# Side-chain substitutions in a minibinder against Mini-ribonuclease 3

The target was Mini-ribonuclease 3 from Coprobacillaceae.

Target sequence: MRPELINAGVLAYLGDSVLEVMVRDYLVKESELVKPNDFQKEAIKYVSASFHARFMHDMISEGFFTETEVGIYKRGRNTKGGKNESLEHMHSTGFEAIIGTLYLQKDYERLKIIFDRYKKYVSDK

Starting binder sequence: QEEDFLEVARAIMDAWIEDDAEDLKQIPREELEGFIEEEIEVFSSYIRNKYLKNGKISREDYDELIAAAEAKFKEALREAQAQ

Here is the predicted structure of the unmutated complex.
């Protein structure tokens, strides 16, 4: 798959759903929650644009992402949104573009590495 | 060996500058300065962690690259503010 031939907003569109599935899968398998509403409340932290933005800032700074992944992130960040779209949503779209790209490429090992780091990042905050 | 890695780091700088110039077109005016300041910080840390700490580029080359990057990021900011 050649993700550079796919609109980065479309990659982020896919990545949004993939991330949601990974979050829900994690909570169902590893939490002690029971009621559907409790799962939804807990998931909010993991899907927030502010956590996506902060995660991307810190992890890029640390060199966690590859040059290719940073490029994908910047393409996703640069997709056209509505007027006055927040910086947080721009960064979140970039994060989701990485997730969507890796899913489309079937690179599940890298997705797991990124998601494991993200889980730790959210829980440590 | 150092020259090869410095060329790579400079190419990364140029790519980041080009990408940021496109982002600046859609960022609210009041957030432009903050965005560029953050980008300079992130770029500097990224190059430090990937190239300086492991000795792929010298401290001297790192300092020169970061100074050049700051100048280019600020130029991109000024151009965006003029639009």
């Amino acid at each position: 798959m050649r993700p550079e031939l796919i609109n980065a907003g479309v990659l982020a569109y896919l990545g949004d759903s993939v991330l949601e599935v990974m979050v829900r899968d994690y909570l169902v398998k590893e939490s002690e929650l029971v009621k559907p509403n409790d799962f939804q409340k807990e998931a909010i932290k993991y899907v927030s644009a502010s956590f996506h933005a902060r995660f991307m800032h810190d992890m890029i700074s640390e060199g966690f992402f590859t040059e290719t992944e940073v490029g994908i992130y910047k393409r996703g960040r640069n997709t056209k949104g509505g007027k006055n779209e927040s910086l947080e949503h721009m960064h979140s779209t970039g994060f989701e573009a990485i997730i969507g790209t890796l899913y489309l490429q079937k690179d599940y090992e890298r997705l797991k590495i990124i998601f494991d780091r993200y889980k730790k990042y959210v829980s440590d905050k | 060996q150092e020259e090869d890695f410095l060329e790579v780091a400079r190419a990364i700088m140029d790519a980041w500058i080009e990408d940021d110039a496109e982002d600046l077109k859609q960022i609210p005016r009041e957030e432009l300065e903050g965005f560029i300041e953050e980008e300079i910080e992130v770029f500097s840390s990224y190059i430090r962690n990937k190239y300086l700490k492991n000795g792929k580029i010298s401290r001297e080359d790192y300092d020169e690259l970061i100074a050049a990057a700051e100048a280019k990021f600020k130029e991109a900011l000024r151009e965006a503010q003029a639009q």

All structures and effects described here were computed predictions, not measurements.

1. Compared with the starting design, the first baseline, the binder carrying V42I lost predicted affinity. V42, in helix 2, had rested against target H57 and I60, whereas the variant could not be placed reliably. Isoleucine adds only one carbon, so the site may have had little room to spare.

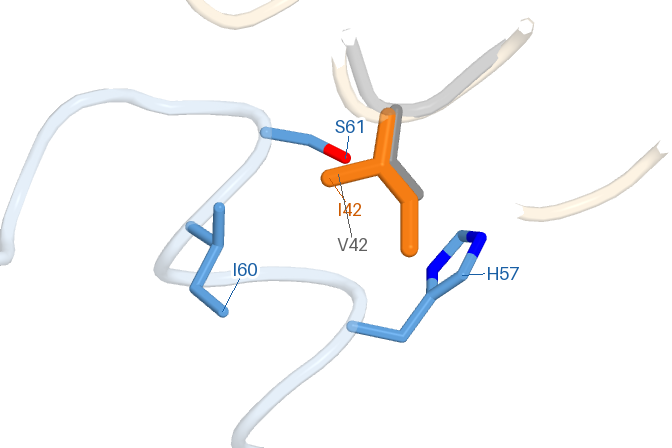
V42I near target H57, I60 and S61, with the old side chain gray, the new one orange and target residues blue. Throughout, dashed lines are the polar contacts of just the one model drawn; the text goes by what most predictions agree on, which may be fewer bonds.

2. For V42R/Y46V, the forecast was much worse binding. Both original helix 2 residues had touched target I60, with V42 also meeting target H57 and Y46 target G63. No dependable pose emerged. Burying a charge or removing an aromatic ring could each have been responsible.

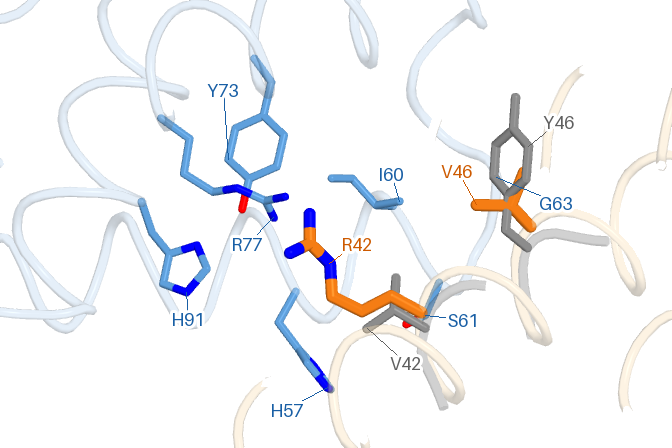
V42R/Y46V, overlaid on the earlier pose, near target H57, I60 and G63.

3. Variant V8R behaved in the predictions much like the baseline. In helix 1, V8 had only grazed target E67, while arginine lay against it and formed a salt bridge. Elsewhere, binder Q26 lost contact with target M90. The new charge pair brought no evident net benefit, and the starting design stayed.

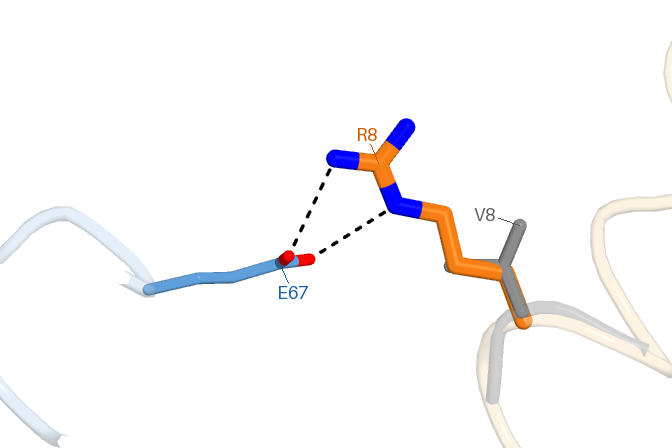
V8R beside target E67.

4. Against the baseline, D23L/Q26I was predicted to give a far poorer binder. In helix 1, D23 had formed a salt bridge with target R77, and Q26 had hydrogen-bonded to the backbone of target R77 and N78. Hydrocarbon side chains can do neither, which may explain why the variant found no convincing placement.

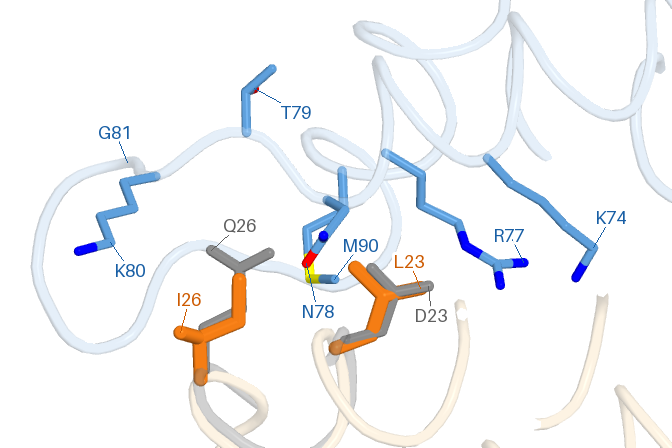
D23L/Q26I, overlaid on the earlier pose, near target R77, N78 and M90.

5. The binder carrying D23T/E41Y gained predicted affinity and became the baseline. T23 traded the salt bridge with target R77 for a hydrogen bond to the backbone of target N78. In helix 2, E41 had scarcely reached target H57, whereas tyrosine packed against and hydrogen-bonded to target H57 and S61. The pose also shifted, and neither substitution could be credited alone.

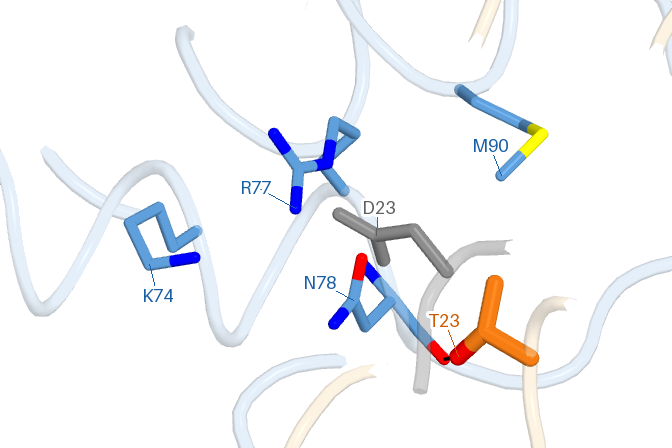
D23T among target K74, R77, N78 and M90.

6. The computed verdict on T23D/K50V was much weaker binding. D23 recovered its salt bridge with target R77, but position 50, in helix 2, lost one with target E67 and merely brushed target G63. The pose moved again. Either undoing the threonine or removing the lysine's charge might have been costly.

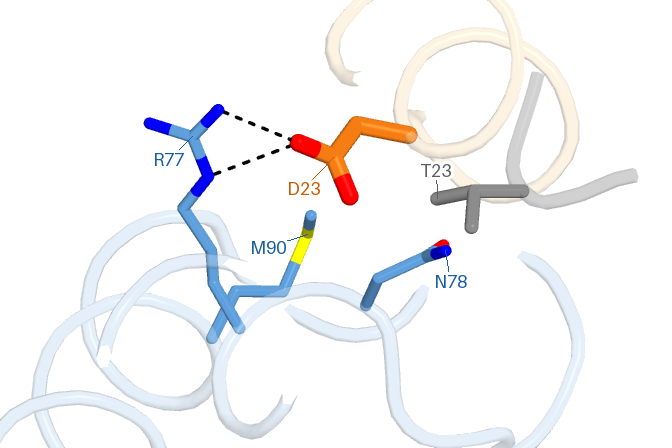
T23D near target R77, N78 and M90.

7. Variant D20N was modelled as a severely compromised binder. D20, in helix 1, had made a salt bridge with target R77 and a hydrogen bond with target N78; the variant's placement was uncertain. Because asparagine is similar in size but neutral, the result suggested that the negative charge mattered.

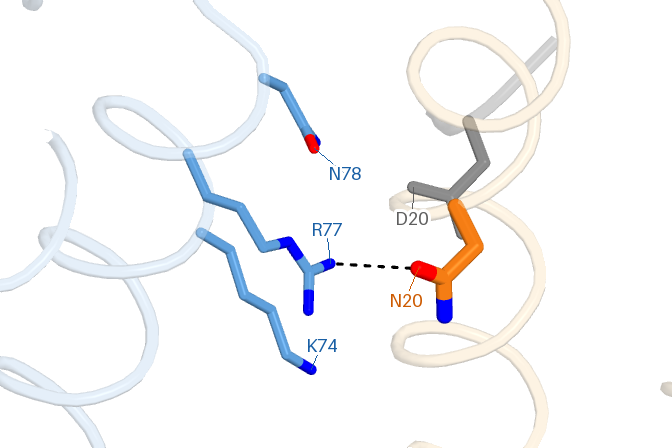
D20N near target K74, R77 and N78.

8. I27W/E38S was predicted to leave the binder far weaker than the baseline. The loop residue I27 had leaned on target M90, while E38, in helix 2, had hydrogen-bonded to target H57 and touched target H91. Tryptophan may have been too bulky or serine too short, but there was no trustworthy pose to examine.

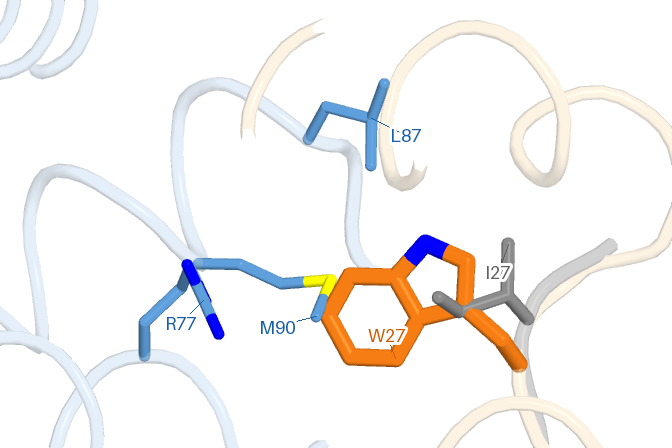
I27W, overlaid on the earlier pose, near target R77, L87 and M90.

9. Relative to the baseline, F35L/E38F showed a large loss of predicted affinity. F35, in helix 2, had nestled against target R77, L87 and M90. The new contacts could not be resolved, though leucine offers less packing surface and a phenylalanine side chain at 38 cannot hydrogen-bond to target H57.

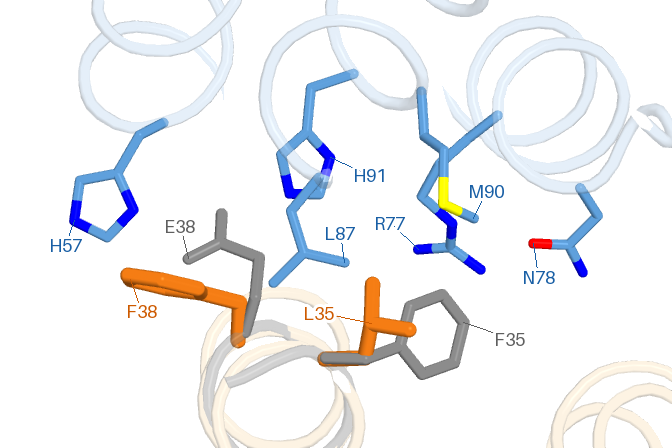
F35L/E38F, overlaid on the earlier pose, near target H57, R77, L87 and M90.

10. For I12F, the prediction was much better binding. I12, in helix 1, had made no lasting contact in the baseline, whereas phenylalanine reached target E67 and V70, probably filling a gap. Binder W16 also regained contact with target I60, although binder D20 and T23 lost hydrogen bonds to target N78. This variant became the baseline.

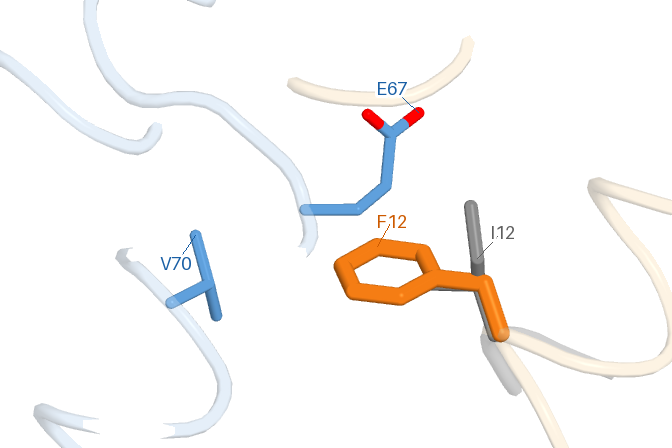
I12F beside target E67 and V70, with the old binder overlaid on the new pose.

11. Variant S45T came out of the modelling as a greatly impaired binder. S45, in helix 2, had sat against target S61, and threonine yielded no reliable arrangement. Branching so near the backbone may have crowded the contact or strained the helix.

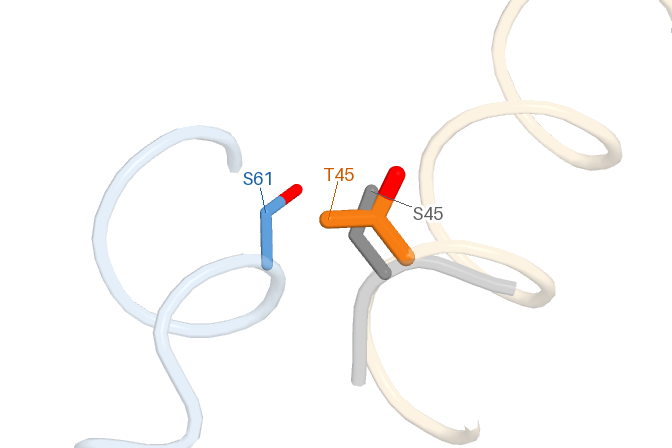
S45T beside target S61.

12. Against the baseline, E22K was predicted to leave binding about unchanged. E22, in helix 1, had rested on target N78, which lysine only skimmed. Tolerance of a charge reversal suggested that this side chain contributed little, and E22 was retained.

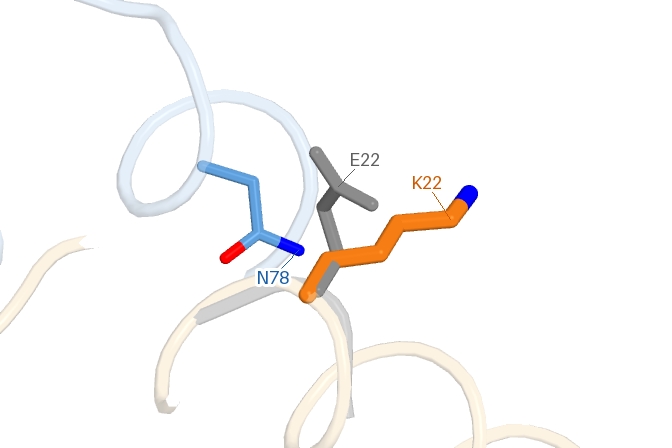
E22K beside target N78.

13. The binder carrying D20L/S45K showed lower predicted affinity than the baseline. Leucine gave up the salt bridges with target K74 and R77 and found no stable contact, while K45 still touched target S61. This again fitted a role for charge at position 20, although the second substitution prevented a clean attribution.

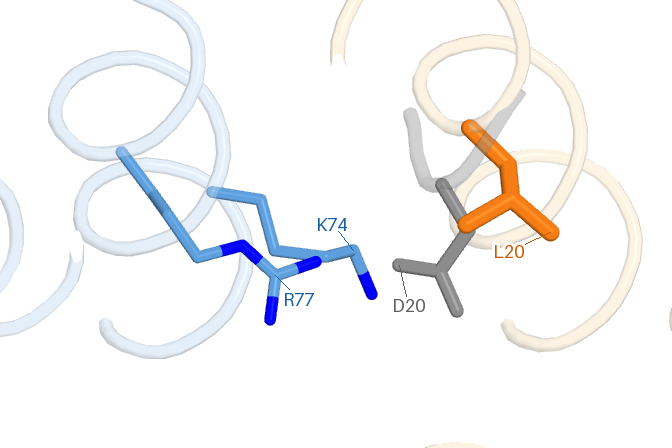
D20L near target K74 and R77.

14. The outlook computed for F12H/N49G was far worse binding. F12 had covered target E67 and V70, and N49, in helix 2, had hydrogen-bonded to the backbone of target S61. The variant had no well-defined pose. A more polar ring, a missing hydrogen bond or glycine's tendency to loosen helices could all have contributed.

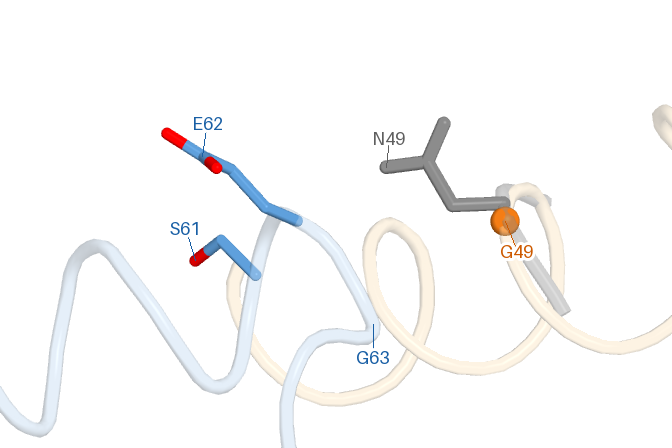
N49G, overlaid on the earlier pose, near target S61, E62 and G63.

15. Variant E31D/F35E behaved as a much weaker binder in the predictions. In helix 2, D31 met target L87 more fully than E31 had, and E35 formed a salt bridge with target R77. However, the ring that had lain against target R77 and L87 was gone, and the new contacts apparently could not replace it.

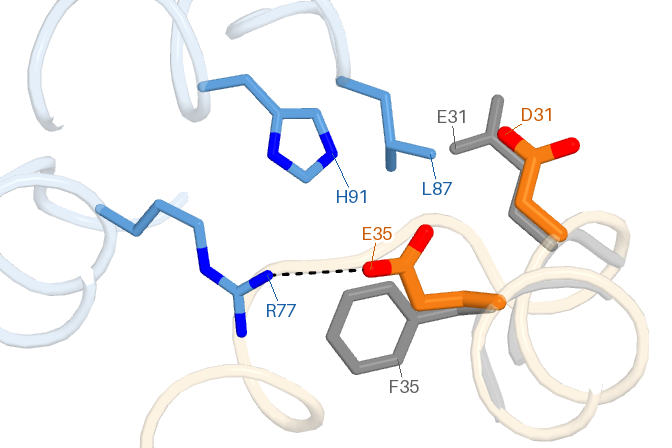
E31D/F35E near target R77, L87 and H91.

16. V8R/D19S was predicted to make a better binder and became the baseline. R8 formed a salt bridge with target E67 where valine had made no persistent contact. S19, also in helix 1, kept aspartate's contacts with target K74 and N78 and added a hydrogen bond to the latter. V8R alone had been neutral, hinting at a role for serine, but that comparison used a different baseline.

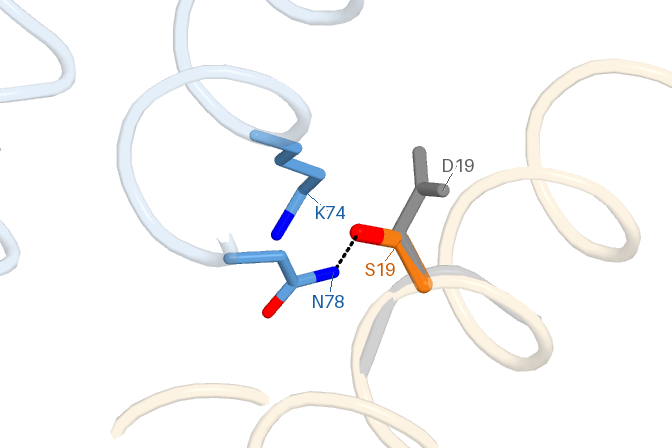
D19S near target K74 and N78.

17. Compared with the baseline, F35W/Y46M showed a steep drop in predicted affinity. W35 still touched target L87 but lost target R77. M46 kept target E67 and V70, but lacked tyrosine's packing against target I60 and G63 and its hydrogen bonds to the backbone of target F65 and E67. The pose shifted and binder F12 lost its contacts, so the disruption extended beyond the substituted sites.

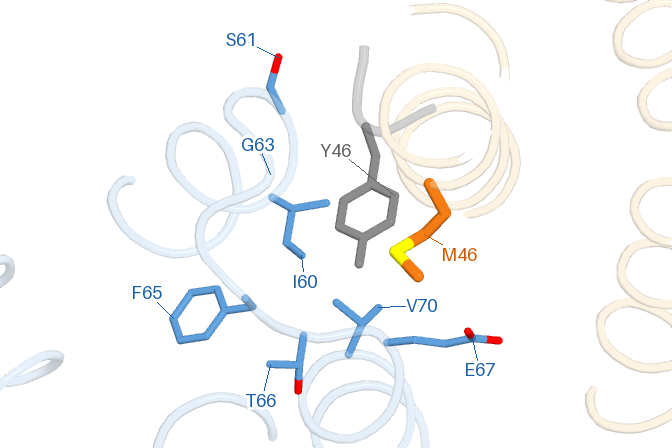
Y46M near target I60, G63, F65, E67 and V70.

The best design was variant 16, which carried V8R/I12F/D19S/D23T/E41Y. It had a confidently modelled interface and was predicted to bind far better than the starting design.

Final binder sequence: QEEDFLERARAFMDAWIESDAETLKQIPREELEGFIEEEIYVFSSYIRNKYLKNGKISREDYDELIAAAEAKFKEALREAQAQ

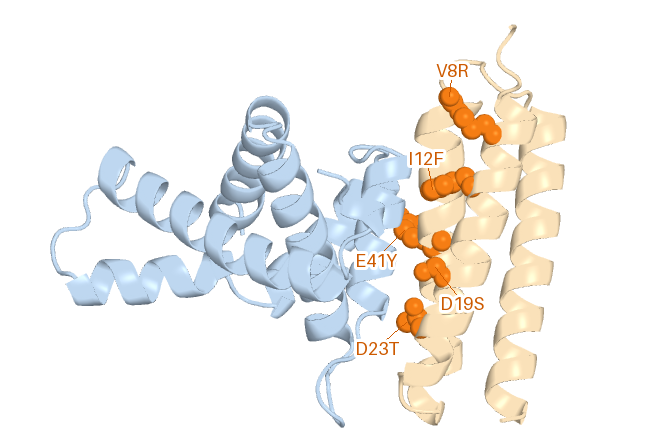
The final complex, with the target pale blue, the binder pale orange and side chains that differ from the start as orange spheres.

For this target, the predictions favored aromatic packing alongside well-placed polar groups. The clearest single gain was phenylalanine at binder position 12, against target E67 and V70. Binder F35 and Y46 also appeared worth keeping, though they were only changed in double substitutions. The basic target pair K74 and R77 was best met by an acid at binder position 20, supported by binder E39 and W16, which were never varied. Binder S19 and T23 offered small hydroxyl side chains to target N78, Y41 a ring to target H57, and R8 a positive charge to target E67, though their gains came only in pairs.

The predictions also favored keeping binder V42 and S45, where even one added carbon was harmful. They argued against neutralizing binder D20 and, less directly, against making binder positions 23, 26 and 38 hydrophobic, shortening binder N49 or K50, or trading aromatic packing for a salt bridge.